Client: The target is a PhoU domain-containing protein from an unclassified Methylobacterium: MRDLSPEDAQAVDRLAFHLLREAYCDLAGVMMRANAEAARTVLGTIEQRLTDTLGRFHSETAEGAASTAIVIAVGDRIGDVMDEAQNRTGAGASALRRAADPRS

The starting nanobody, numbered sequentially, is: EVQLVESGGGLVQPGGSLRLSCVGSGRVESLSSMGWYRQAPGQEPEFLARIFRNGLPIYADSVKGRFTISRDLAKSTVYLQMDYLKPEDTAVYYCNARLSGSEYEAWGQGTQVTVSS

Here is the predicted structure of the unmutated complex.
């Protein structure tokens, strides 16, 4: 049994987040193709729940600029996934560009 | 390709109030969050407040209860209502907006707020 180094633990978290983001966006895409209006309602509800949870976490966390910076960064990352899933910023085009341009 | 313009700054007495506005133009549909920072001469920029697309506001501890951030999504405008102003609130106030899915942030030119007798 072997504990991961801090660097390796960070890599695990980054990869896990990336894979879950991809899975979530794929599911959202399937829902959008089936019924866009219903899908946007569901995805919007999920976004609201996540950001409400983040707001409560911020309110319950000890004071500090670092804590606030973490909450903002988390909110930004979650917001990016939600925007991508709802195709508000061309998320589908973004995924396609990634596949078409592996080195750039 | 997003431009931000702040307005509403000026001179106000201690205990007074000001409402800052920040109007975005250009590709504003890509903005995921908008916020306010300030910088006094010789000091590091200070985060004040940020509001996400769904309306969730986040405040720095130093301004909770005195400052209120809000936005008008239809006009791509964010506001900072500042109440109970103190001389230490004197600074240049900057609007900031983040593009969704990127590290790019747009900054305004700043608006001066001076709190003095």
């Amino acid at each position: 049994m072997r504990d991961l180094s801090p660097e390796d633990a960070q890599a695990v978290d980054r990869l896990a987040f990336h894979l879950l983001r991809e899975a979530y966006c794929d599911l959202a895409g399937v829902m959008m193709r089936a019924n866009a209006e219903a899908a946007r309602t569901v995805l919007g509800t999920i976004e609201q729940r996540l950001t409400d949870t983040l707001g409560r976490f911020h309110s319950e966390t000890a004071e500090g600029a670092a804590s606030t910076a973490i909450v903002i960064a988390v909110g930004d990352r979650i917001g990016d996934v939600m925007d991508e899933a709802q195709n508000r910023t061309g998320a589908g085009a973004s995924a396609l560009r990634r596949a078409a341009d592996p080195r750039s | 390709e997003v431009q931000l313009v702040e307005s509403g700054g000026g001179l106000v007495q201690p205990g007074g109030s000001l409402r800052l506005s920040c109007v975005g133009s250009g590709r504003v549909e890509s903005l995921s969050s908008m916020g306010w920072y300030r910088q006094a001469p010789g000091q590091e920029p200070e985060f004040l407040a940020r509001i996400f697309r769904n309306g969730l506001p986040i405040y720095a501890d130093s301004v909770k209860g005195r400052f209120t951030i809000s936005r008008d999504l239809a006009k791509s405008t964010v506001y900072l209502q500042m109440d109970y102003l103190k001389p230490e609130d004197t600074a240049v106030y900057y609007c900031n907006a983040r593009l969704s899915g990127s590290e790019y942030e747009a900054w305004g030119q700043g608006t001066q707020v001076t709190v003095s007798s």

All structures and binding outcomes here are computed, and none is measured.

The first design changes I to D at position 58 in CDR2, where isoleucine rests against target H58, V71 and I72. Is that a predicted gain, loss or neutral change?

Consultant: A large loss, with no reliable pose. Burying a charge against this mostly nonpolar patch is probably costly.

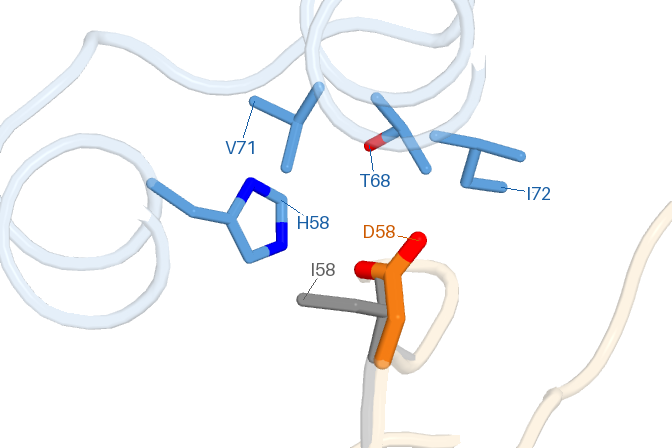
I to D at position 58 near target H58, V71 and I72, with old side chains gray, new ones orange and target residues blue. Dashes in these pictures mark polar contacts in a single prediction; the text counts only contacts that most of the models share.

Client: Next come I to S at that position and G to D at position 101 in CDR3, whose backbone hydrogen-bonds to target D80. Is the pair neutral in the model?

Consultant: No, it is very detrimental, and the pose is uncertain. Serine may cover too little of the patch, or aspartate may repel D80.

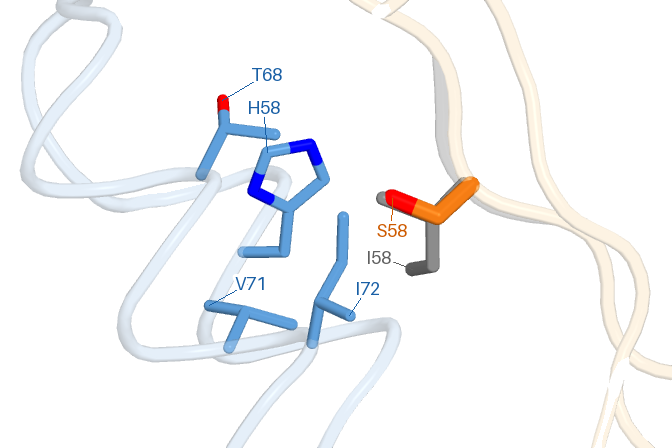
I to S at position 58 near target H58, V71 and I72.

Client: Take F to N at position 52 and Y to N at position 59, both in CDR2. F52 lies against target I72, G75 and D76, while Y59 grazes H58 and T68. Does the modelled complex tighten or loosen?

Consultant: Neither. N52 only brushes target T51, and N59 makes no lasting contact. New packing by binder R53 and N54 on target D83 and E47 may compensate.

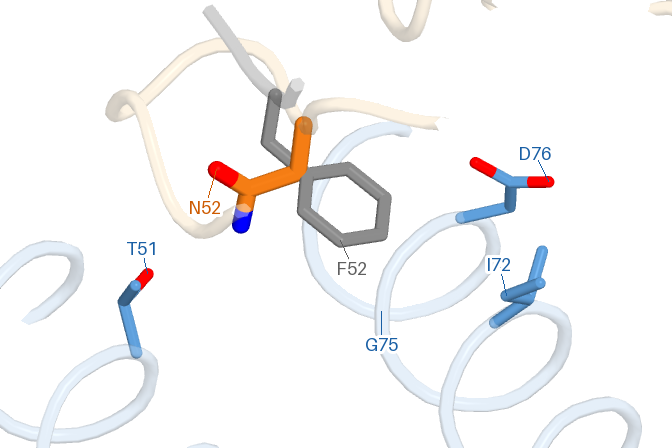
F to N at position 52 among target T51, I72, G75 and D76.

Client: What about F to K at position 52, with S to G at position 102, a CDR3 residue that skims target D80? A predicted upgrade?

Consultant: No, a steep downgrade, without a dependable pose. Lysine may suit the surface around I72 poorly, or glycine may loosen the loop.

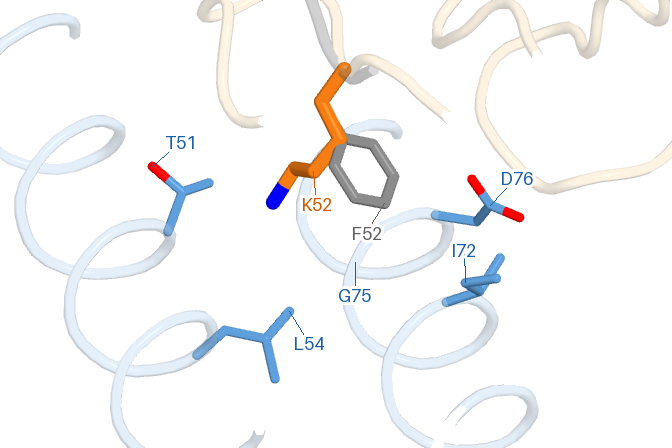
F to K at position 52 near target I72, G75 and D76.

Client: Now F to A at position 52 and N to D at position 54, where CDR2 touches and hydrogen-bonds to target T51. Predicted gain, loss or wash?

Consultant: A heavy loss, leaving no convincing pose. Since an earlier design tolerates losing the ring, I suspect the added charge near target E47, though alanine may also contribute.

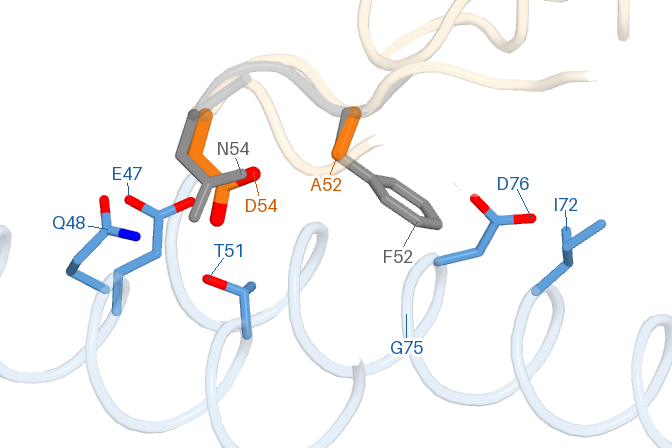
F to A at position 52 and N to D at position 54 near target E47, T51 and I72.

Client: Consider F to H at position 52 and R to H at position 98. In CDR3, R98 forms salt bridges with target D76 and D80. Is this a computed improvement or a liability?

Consultant: A serious liability, with no trustworthy pose. The histidines may fit poorly around D76, but their effects cannot be separated.

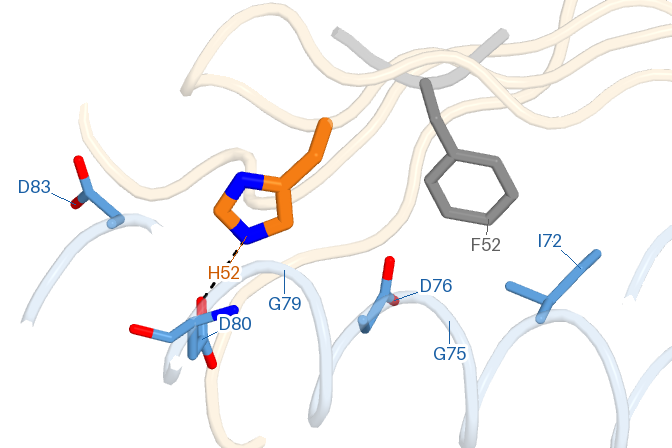
F to H at position 52 near target I72, G75 and D76.

Client: How would you label the prediction for R to T at position 98 alone, replacing that same salt-bridging arginine?

Consultant: A gain, so this becomes the baseline. T98 hydrogen-bonds to target D76 and the pose shifts. In the framework, F47 reaches target H58, and D61 bonds to S59 and E63, although CDR2 sheds some packing. The shorter side chain may let the binder settle better.

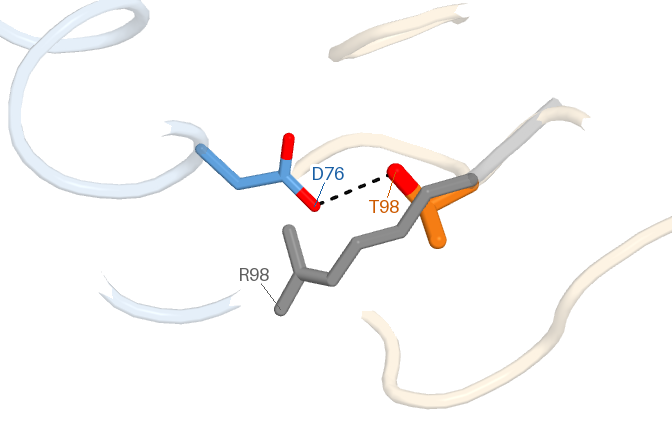
R to T at position 98 beside target D76.

Client: In CDR1, S32 touches target D76 and hydrogen-bonds to D80. Is S to A at position 32 predicted to be neutral?

Consultant: Yes, so the baseline stands. Alanine still touches D76, and the lost hydrogen bond apparently matters little.

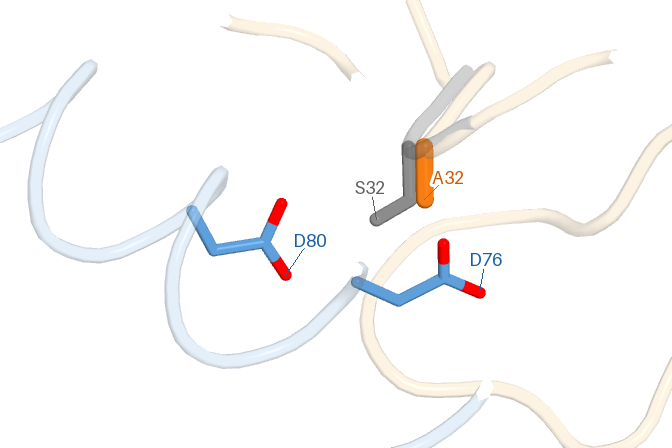
S to A at position 32 beside target D76 and D80.

Client: Next are F to W at position 52 and G to Y at position 101. F52 now rests on target I72 and G75, and G101 hardly reaches D80. Is the modelled complex tighter or looser?

Consultant: Tighter, and both mutations carry forward. W52 lies on target G75 and hydrogen-bonds to its backbone and to D76, while Y101 leans on D80. The pose shifts, and binder N54 bonds to target E47. Tryptophan offers both a broad face and a donor, which plausibly helps, but the credit belongs to the pair.

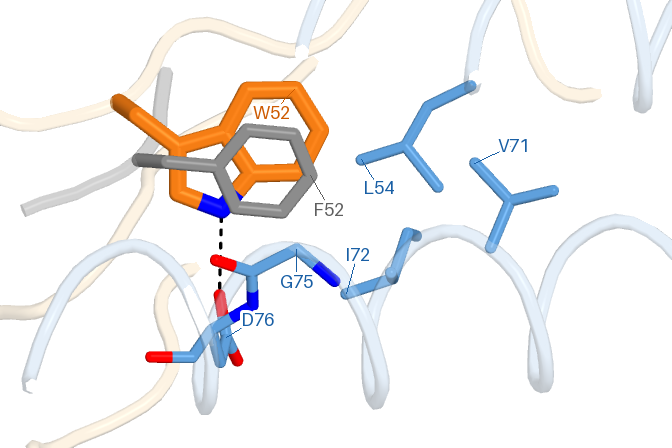
F to W at position 52 near target I72, G75 and D76.

Client: Then W to H at position 52 and N to E at position 54 replace the residues making those bonds to G75, D76 and E47. Is that a predicted upgrade?

Consultant: No, a major downgrade, and the pose is unresolved. Histidine covers less surface, and glutamate probably repels target E47.

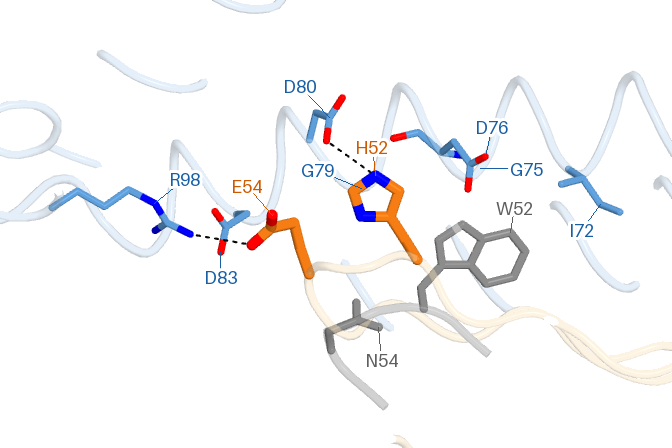
W to H at position 52 and N to E at position 54, with target G75, D76, D80 and D83.

Client: Take L to Y at position 56 and Y to S at position 101. CDR2's L56 nestles against target E47, Q48 and T51, and Y101 against D80. Computed gain, loss or wash?

Consultant: A loss. Y56 moves to target T51 and G55, while S101 holds D80 through its backbone. The shifted binder loses its contacts from F47 to H58, N54 to E47 and I58 to G55, which may explain the decline.

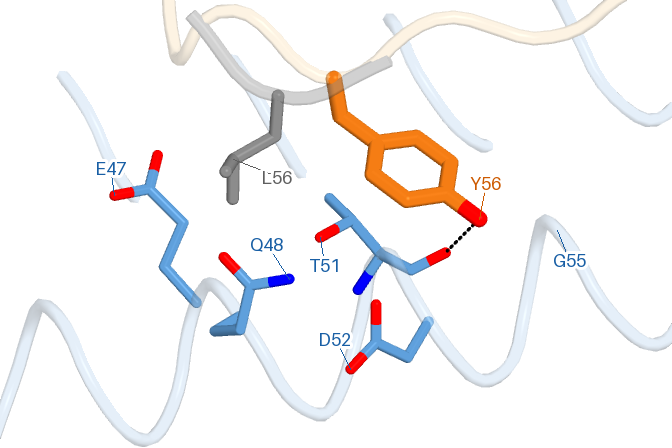
L to Y at position 56 near target E47, Q48, T51 and G55.

Client: What about L to F at position 56, with E to D at position 29, a CDR1 residue that grazes target R103 and S104? Predicted improvement or liability?

Consultant: A liability. D29 has no stable contact, and F56 sits on target T51 and G55, as tyrosine does. The framework loses contacts with target H58 and S59, so a ring here may displace the binder.

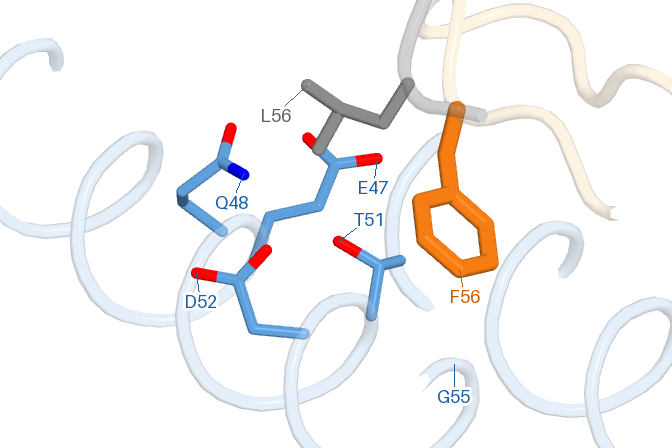
L to F at position 56 near target E47, Q48, T51 and G55.

Client: Next are S to Y at position 32, where serine now hydrogen-bonds to target D76, and L to E at position 56, beside target E47. Which label does the model give?

Consultant: A large loss, with no credible pose. Tyrosine may crowd a spot where serine and alanine fit, and glutamate may repel E47.

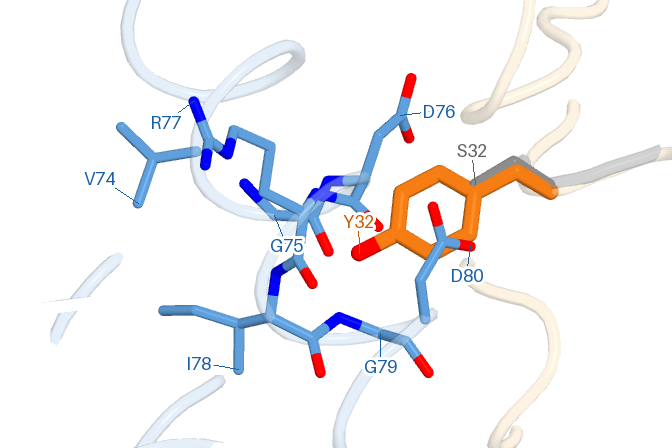
S to Y at position 32 near target G75, D76 and D80.

Client: Now E to D at position 29 comes with R to Q at position 53. CDR2's R53 forms salt bridges with target D83 and D101, but sits near target R103. Neutral in the prediction?

Consultant: Yes, so neither is kept. Q53 rests on D83, and D29 brushes target T89 and G90. Relief from repulsion by R103 may offset the lost bridges. This also points to phenylalanine as the likelier problem in the earlier design with D29.

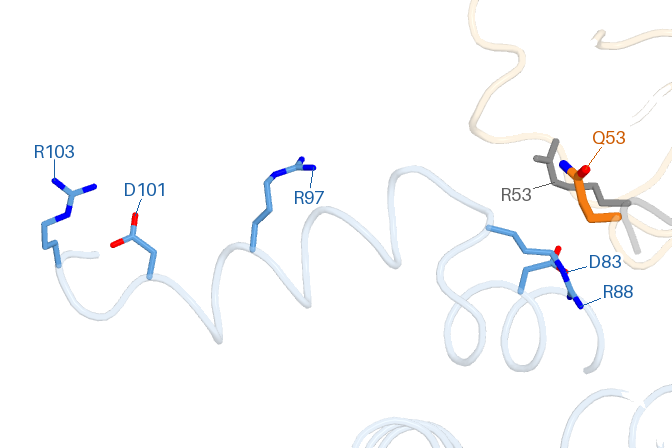
R to Q at position 53 near target D83, D101 and R103.

Client: Consider L to M at position 56, still against target E47, Q48 and T51, and S to I at position 100, where CDR3 hydrogen-bonds to target D80. Does the modelled complex tighten or loosen?

Consultant: It loosens. M56 touches target T51 and L54, and I100 meets D80 without a hydrogen bond. The shifted binder loses the same F47, N54 and I58 contacts as with Y56. That, or leaving D80 against a nonpolar group, could be responsible.

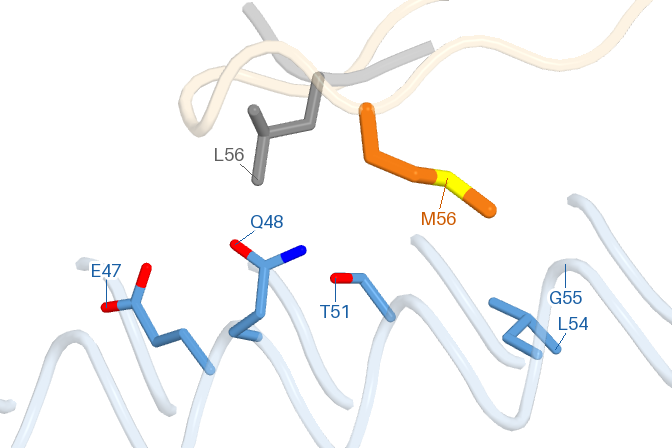
L to M at position 56 near target E47, Q48, T51 and L54.

Client: Take N to R at position 54 and S to R at position 100, replacing hydrogen bonds to target E47 and D80. A predicted upgrade over the baseline?

Consultant: Yes, and both are kept. R54 lies along target E47, M82 and Q86 and forms a salt bridge with D83, while R100 bridges D80 and D83. In the shifted pose, W52 adds packing on target T51, L54 and V71, though L56 and Y101 lose some. Matching the acidic surface probably helps, but neither arginine is tested alone.

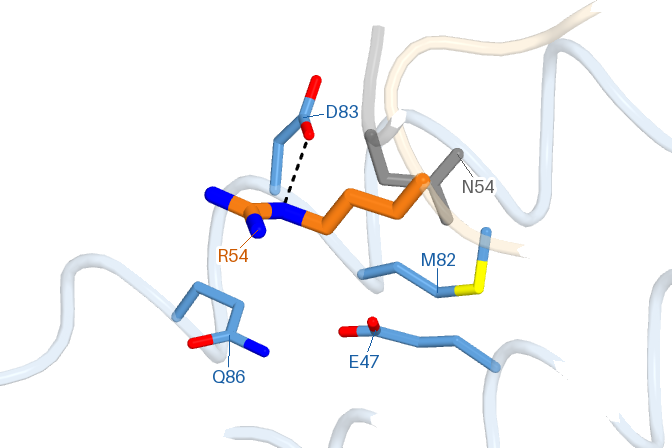
N to R at position 54 among target E47, M82, D83 and Q86.

Client: Which design is best overall?

Consultant: That last one, carrying W52, R54, T98, R100 and Y101. It is predicted to bind far better than the start, with moderate confidence in the interface: EVQLVESGGGLVQPGGSLRLSCVGSGRVESLSSMGWYRQAPGQEPEFLARIWRRGLPIYADSVKGRFTISRDLAKSTVYLQMDYLKPEDTAVYYCNATLRYSEYEAWGQGTQVTVSS

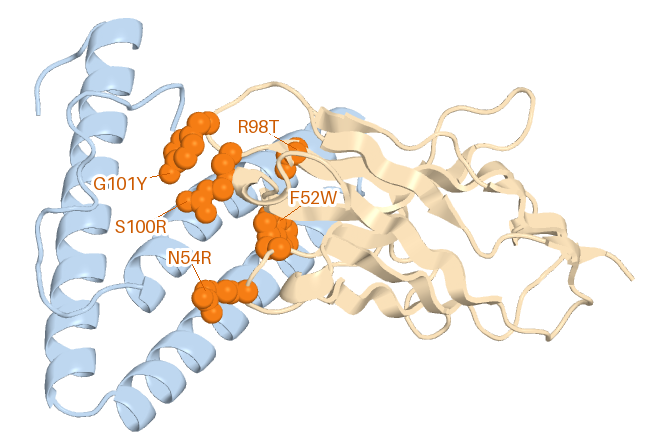
The final complex, with the target pale blue, the binder pale orange and changed side chains as orange spheres.

Client: What does this target want from a binder?

Consultant: The predictions favor tryptophan at binder position 52, covering the helical surface around target L54, V71 and G75 while donating hydrogen bonds. They favor arginines at 54 and 100 facing target D80 and D83, and threonine at 98 bonding to D76, alongside small residues at 32 and 33. Nonpolar L56 and I58 are best retained, with framework F47 and D61 holding the region around target H58 and S59.

Designs with acidic residues at binder positions 54, 56, 58 or 101, rings at 32 or 56, or histidine, lysine or alanine at 52 all fare poorly in the model. Most of those mutations come in pairs, so individual blame remains uncertain.